# Mutating a nanobody against a Rhodobacterales tetratricopeptide repeat protein

The target is a tetratricopeptide repeat protein from Rhodobacterales.

Target sequence: MLRTLVRATAVFLVMALPAAAQDTGVDEEMQQIATAVEGLHEKAEAGNAKAAFYLSSLYHVGMFVSPDRQKAIDYLQAASDGGDPDGQYYLGLHHINGVDMERDVEAGTELIRAAAEAGHHAAKIAVEQHLDK

Starting nanobody, numbered sequentially rather than by an antibody scheme: QVQLVESGGGSVQPGESLRLSCQASGRIFRFFYMAWYRQAPGKQRELVARINLFGNTEYGDSAWGRFTISRDNTRNTVYLQMTSLNVEDTAVYYCNGEDLGGGGGGGGDDYWGRGTQVTVSS

A model of the two together, with the target as the first chain:
Amino acid sequence: MLRTLVRATAVFLVMALPAAAQDTGVDEEMQQIATAVEGLHEKAEAGNAKAAFYLSSLYHVGMFVSPDRQKAIDYLQAASDGGDPDGQYYLGLHHINGVDMERDVEAGTELIRAAAEAGHHAAKIAVEQHLDK
Amino acid sequence: QVQLVESGGGSVQPGESLRLSCQASGRIFRFFYMAWYRQAPGKQRELVARINLFGNTEYGDSAWGRFTISRDNTRNTVYLQMTSLNVEDTAVYYCNGEDLGGGGGGGGDDYWGRGTQVTVSS
């Protein structure tokens, strides 16, 4: 522990205990998770709709990231815009139910039909049982 | 390096059931978008089912209503339960995983198993 780094070492000691990390346990797994989450952000920002949907889900439940409702909906929108069937289905439900946005049943129904066309299981059920009358 | 190994294929009669398994080796299975594809002789490979991290599923038309995909993230395994099998289901079934946590822009982090043969004949 360096005396000249004491001012920053509270954060550094919490984040970096290199001697403890050499035994490959929890620290190696945490690094792998951090790298994977960073990779998800890079893919989503490059237009990967599946990665955007996964990020929406992570921010929604607070897995590996702090929960963030606005980021969750923003990534959900990106996933749907990119044609991801999960993104289309769940954004469709948000529109139909007015969750985190103004209620719009027509827009939501269009999205659920698009997801069903792509093979989304729950969307196919919704179209077959409730939307195609 | 990620490896996907299928098992559970075999020969059955029409109307019977099979359960396929795919064991993934490697790290961070939970960031994989997992799928089953199949290819019959002389045909294009087609999607059977997909499943994401949270268990959300998609099914190809041929699997709808008869097949169920599931995953066990603690065992790094994805399953395909096939019921009401018919002769048209005869194919090699492939496990597929897309590593969404792999970094870089776009796709290309696809991993494929070697396949397991399913044969349905009377």

Every structure and every statement about binding here comes from computation, not measurement.

## Ile28Pro and Tyr33Arg

In silico, the affinity of the Ile28Pro/Tyr33Arg mutant falls far below that of the parent, meaning the best design so far. In the parent's CDR1, Ile28 rests on target Gln32 and Ile33, and Tyr33 on target Lys50. The mutant has no reliable binding pose. Proline may distort the loop and arginine may repel the lysine, but their effects cannot be separated.

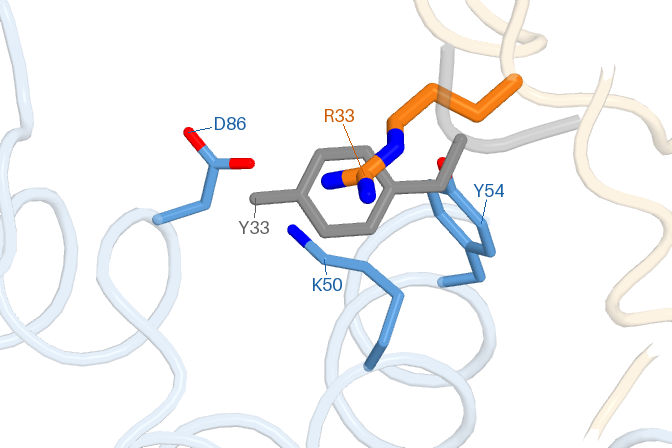
Tyr33Arg near target Lys50, Tyr54 and Asp86, with the old side chain gray, the new one orange and target residues blue. Only one of the repeated predictions is pictured each time, with dashes for its possible hydrogen bonds; the text follows the consensus of the predictions, so the two can differ.

## Gly106Thr

Gly106Thr leaves the predicted hold on the target about as it was, and the parent is retained. Neither residue at this CDR3 position makes a lasting contact, which probably explains the indifference.

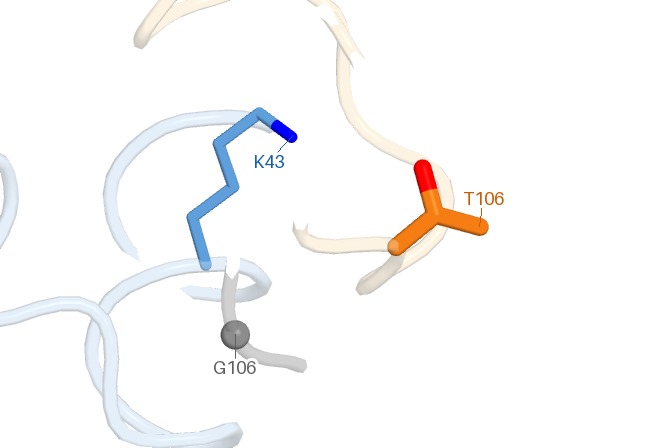
Gly106Thr near target Lys43, with the old binder overlaid on the new pose.

## Phe31Arg

Phe31Arg is predicted to make the nanobody a looser binder than the parent and is dropped. In CDR1, Phe31 lies against target Ala36, Leu40 and Phe64, whereas the arginine mutant cannot be placed with confidence. A charged group is presumably ill suited to this hydrophobic patch.

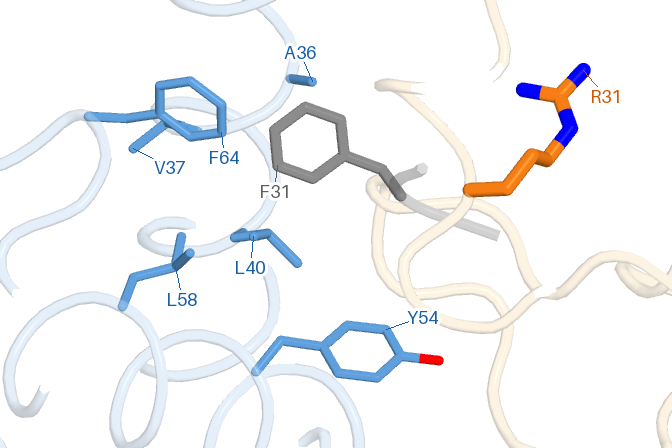
Phe31Arg among target Ala36, Val37, Leu40 and Phe64.

## Glu58Leu

Introducing Glu58Leu raises predicted binding, and this mutant becomes the parent. The CDR2 glutamate touches target Gly119 but sits near the like charge of target Asp86. Leucine instead nestles against target Pro85, Ala118, Gly119 and His120, while binder Arg50 gains a salt bridge to target Asp84. The benefit plausibly combines relief of repulsion with broader packing.

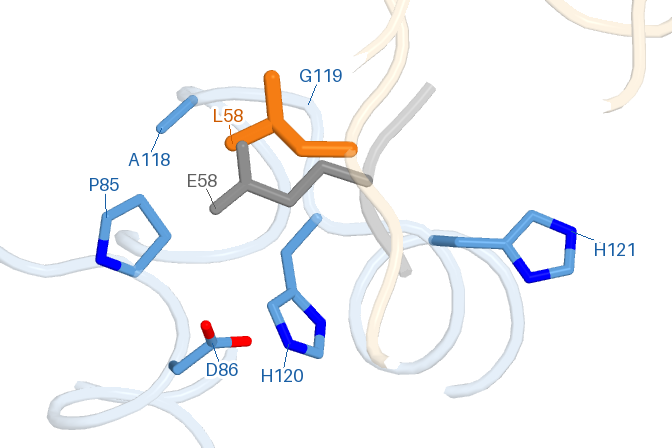
Glu58Leu beside target Pro85, Asp86, Ala118, Gly119 and His120.

## Phe31Leu and Gly103Tyr

The computed affinity of the Phe31Leu/Gly103Tyr mutant declines steeply, so the parent stands. Phe31 spans target Ile33, Ala36, Val37, Leu40 and Phe64, while leucine keeps no stable contact. In CDR3, Gly103 only grazes target Glu42 and Lys43, and tyrosine lies on target Tyr54 instead. Binder Arg27 gains a salt bridge to target Glu29, but binder Ile28, Asn56 and Leu58 each lose some packing. Losing the phenyl ring is a plausible cause, although the tyrosine may share the blame.

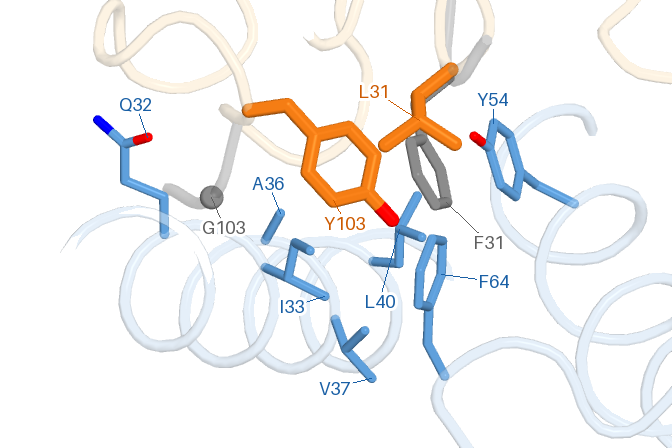
Gly103Tyr and Phe31Leu with target Ala36, Leu40, Tyr54 and Phe64, the old binder overlaid on the new pose.

## Phe54Met and Thr57Leu

Phe54Met with Thr57Leu leaves the modelled hold much looser, and both are discarded. In the parent's CDR2, Phe54 packs against target Tyr54 and Ser57, and Thr57 forms a main-chain hydrogen bond with target His121. The mutant docks differently, with methionine on target Val61 and Met63 and leucine making no persistent contact. Either mutation could have dislodged the loop.

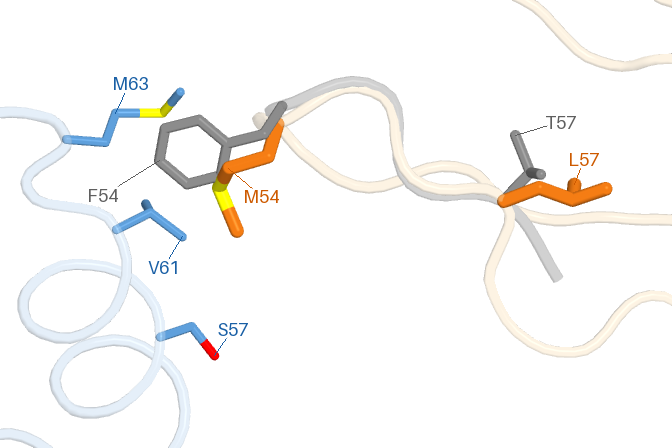
Phe54Met and Thr57Leu with target Ser57, Val61 and Met63, the old binder overlaid on the new pose.

## Arg30His

Arg30His is expected to make the binder neither tighter nor looser, and the parent is kept. The CDR1 arginine forms a salt bridge with target Glu29, while histidine finds no regular partner. The bridge therefore seems to contribute little, as is common for ion pairs exposed to water.

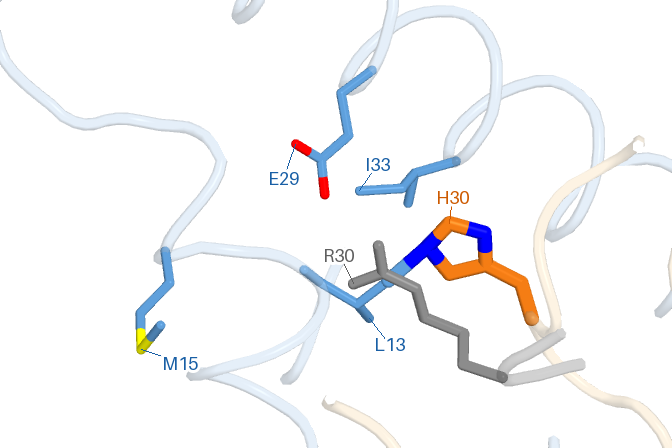
Arg30His near target Glu29 and Ile33.

## Leu53Ser and Asp99Glu

Introducing Leu53Ser and Asp99Glu greatly lowers predicted binding, and the pair is rejected. In CDR2, Leu53 packs against target Tyr54 and hydrogen-bonds to it through the backbone, while Asp99 in CDR3 merely brushes target Lys43. The mutant yields no dependable pose, and this comparison alone cannot say which mutation is responsible.

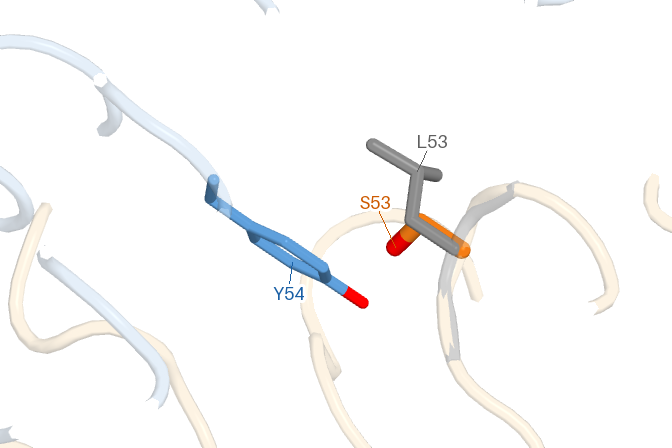
Leu53Ser beside target Tyr54, with the mutant overlaid on the parent's pose.

## Glu98Ser

In silico, the Glu98Ser mutant's affinity drops far below the parent's, and the mutation is abandoned. Glu98 in CDR3 forms a salt bridge with target Lys50. Serine is too short and lacks the charge to replace it, and no convincing pose remains. This ion pair appears to be an anchor.

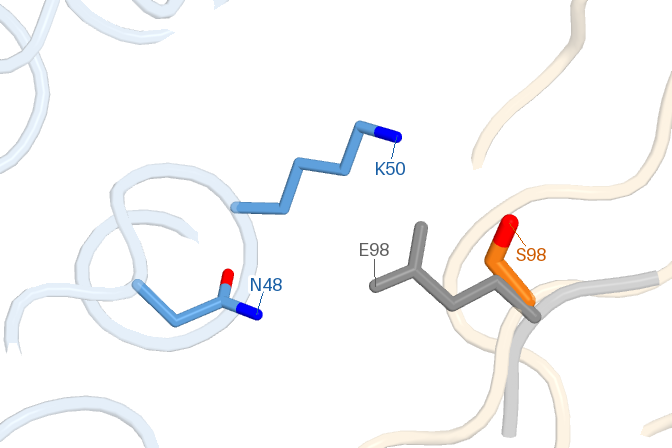
Glu98Ser near target Asn48 and Lys50, with the mutant overlaid on the parent's pose.

## Tyr33Arg and Leu100Phe

Tyr33Arg with Leu100Phe loosens the predicted hold severely, leaving the parent in place. Binder Tyr33 and the CDR3 residue Leu100 both lie against target Lys50 and Tyr54, and the mutant has no well-defined pose. Phenylalanine may crowd the site. Arg33 also recurs from the first mutant, which suggests, without isolating it, that positive charge beside target Lys50 is unwelcome.

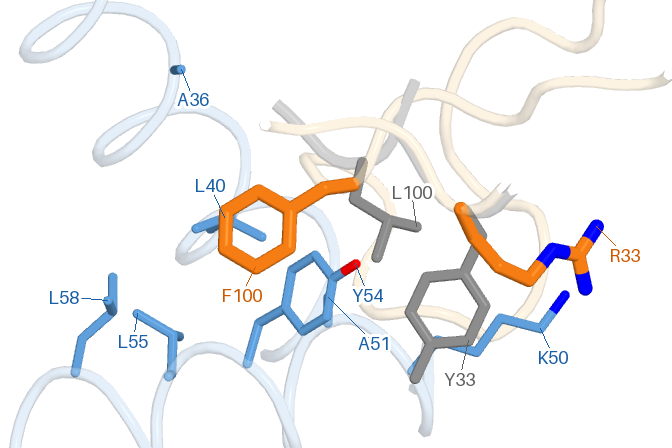
Leu100Phe and Tyr33Arg with target Leu40, Lys50 and Tyr54, the mutant overlaid on the parent's pose.

## Asp109Glu

Asp109Glu is predicted to give a far looser binder and is not kept. The CDR3 aspartate forms a salt bridge with target Lys43, but glutamate holds no consistent contact. The pose shifts: binder Phe32 settles on target Phe53, Tyr54 and Ser57, while binder Ile28, Arg30 and Phe31 lose contacts along the target helix bearing Glu29, Gln32 and Ala36. Since the charge is unchanged, side-chain length seems to matter.

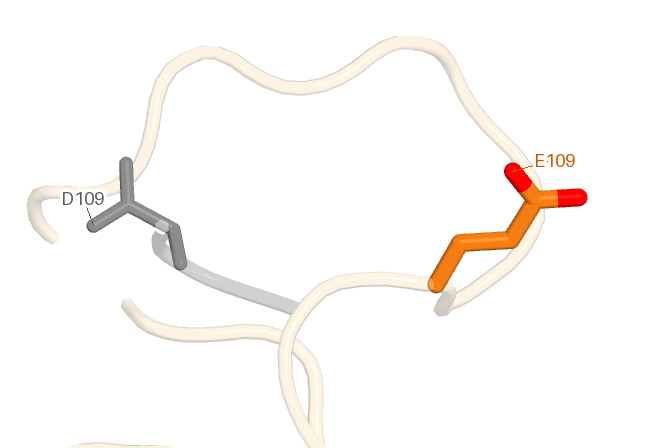
Asp109Glu with the old binder overlaid on the new pose and no target residue near enough to draw.

## Tyr33Glu and Gly106Arg

Introducing Tyr33Glu and Gly106Arg raises predicted binding, and both pass into the new parent. Binder Tyr33 packs against target Lys50 and Tyr54. Glutamate keeps the Lys50 packing and adds a salt bridge to it, despite lying near the acidic target Asp86. Where Gly106 has no lasting contact, arginine lies along target Ala46, Gly47 and Asn48, hydrogen-bonding to the latter two.

Binder Phe31 also gains contact with target Leu58, binder Phe54 with target Phe53, and the backbone of binder Gly103 with target Lys43, although binder Arg50 loses its bridge to target Asp84. Charge complementarity and a better-anchored CDR3 may both help, but neither mutation is tested alone.

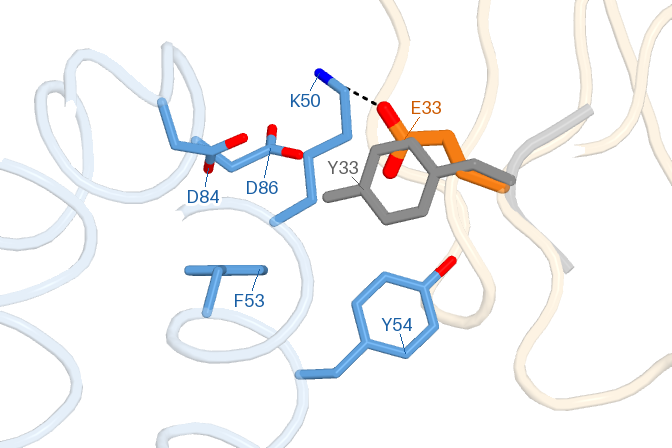
Tyr33Glu among target Lys50, Tyr54, Asp84 and Asp86.

## Gly105Leu

The computed affinity of the Gly105Leu mutant declines relative to the parent, so glycine stays. The backbone of this CDR3 glycine hydrogen-bonds to target Lys43, whereas leucine only skims target Ala46. Binder Phe31, Phe32 and Phe54 also lose contacts. The loop may need glycine's flexibility to lie against the helix.

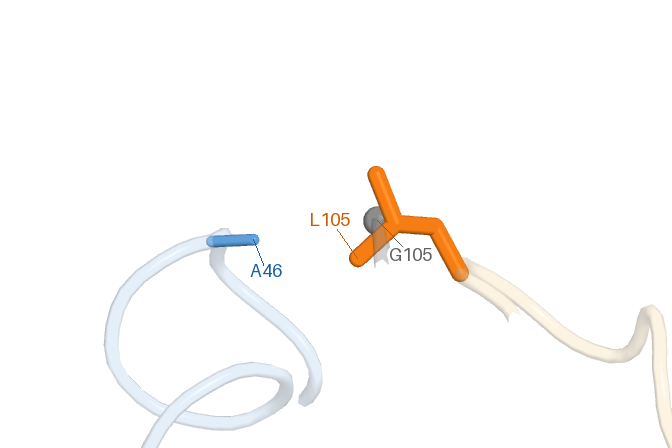
Gly105Leu beside target Ala46.

## Leu53Ile

Leu53Ile leaves the modelled hold looser and is set aside. Isoleucine preserves leucine's packing and backbone hydrogen bond with target Tyr54, so the local contacts do not explain the decline. Elsewhere, binder Phe32, Gly103 and Gly104 lose backbone hydrogen bonds to target Tyr54, Lys43 and Glu42, respectively. Branching close to the backbone may subtly disturb how the loops sit.

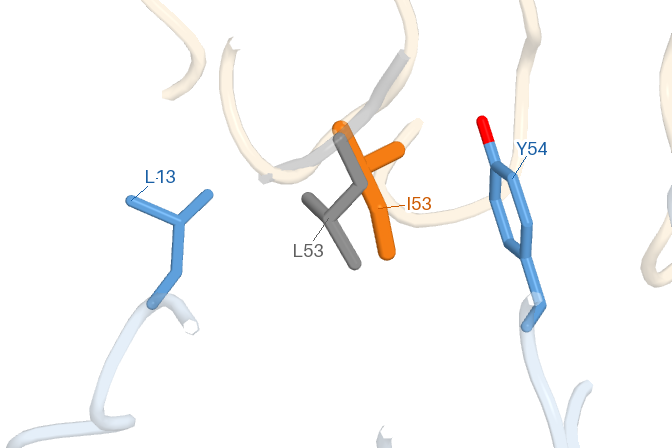
Leu53Ile beside target Tyr54.

## Leu53Ser

Leu53Ser is predicted to make the nanobody a tighter binder than the parent and is adopted. Serine retains the packing and backbone hydrogen bond with target Tyr54 and adds a side-chain hydrogen bond to it. This apparently outweighs the loss of binder Asn56's packing on target Tyr90 and binder Arg106's hydrogen bond to target Gly47. The result casts suspicion on Asp99Glu in the earlier double mutant, although that mutant had a different parent.

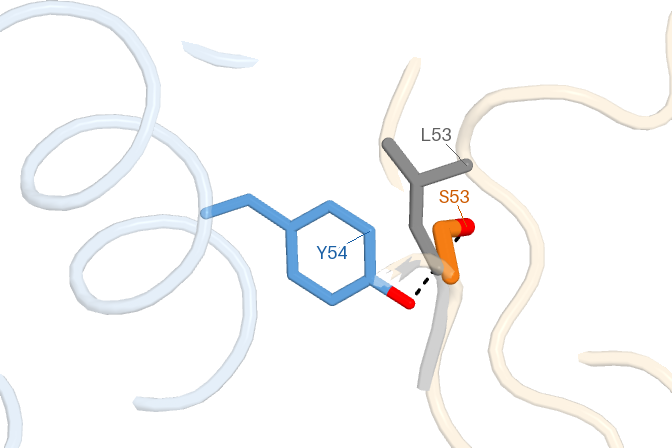
Leu53Ser beside target Tyr54.

## The resulting design

The best design carries Tyr33Glu, Leu53Ser, Glu58Leu and Gly106Arg. Its interface is modelled with confidence, and its predicted binding is far stronger than that of the starting nanobody.

Final sequence: QVQLVESGGGSVQPGESLRLSCQASGRIFRFFEMAWYRQAPGKQRELVARINSFGNTLYGDSAWGRFTISRDNTRNTVYLQMTSLNVEDTAVYYCNGEDLGGGGGRGGDDYWGRGTQVTVSS

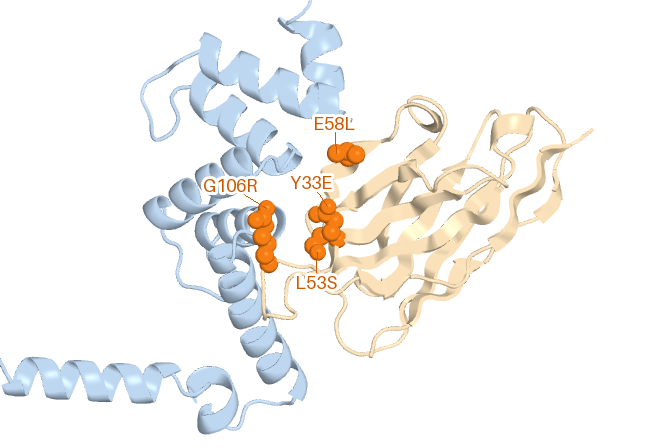
The final complex, with the target pale blue, the binder pale orange and the side chains that differ from the start as orange spheres.

## What the target asks of a binder

The predictions favor acidic partners for the target's lysines: binder Glu98, joined by Glu33, at Lys50, and aspartate at binder position 109, which pairs with Lys43 in earlier parents. They favor phenylalanine at binder position 31 for the hydrophobic patch around target Ala36, Leu40 and Phe64, and leucine at 58 against target Pro85 and Ala118 to His120. Target Tyr54 suits a small hydrogen-bonding serine at binder position 53, with binder Phe54 and Leu100 packed nearby. Backbone hydrogen bonds complete the interface, from binder Thr57 and Tyr59 to target His121 and Gly119, and from the CDR3 glycines to target Glu42 and Lys43. Binder Arg106 fits alongside, while position 30 tolerates losing its salt bridge.

The predictions disfavor charge at binder position 31, an acid at 58, removal of the acid at 98, bulk at 105 and, less certainly, arginine at 33. Even conservative mutations, such as Asp109Glu and Leu53Ile, are predicted to weaken binding.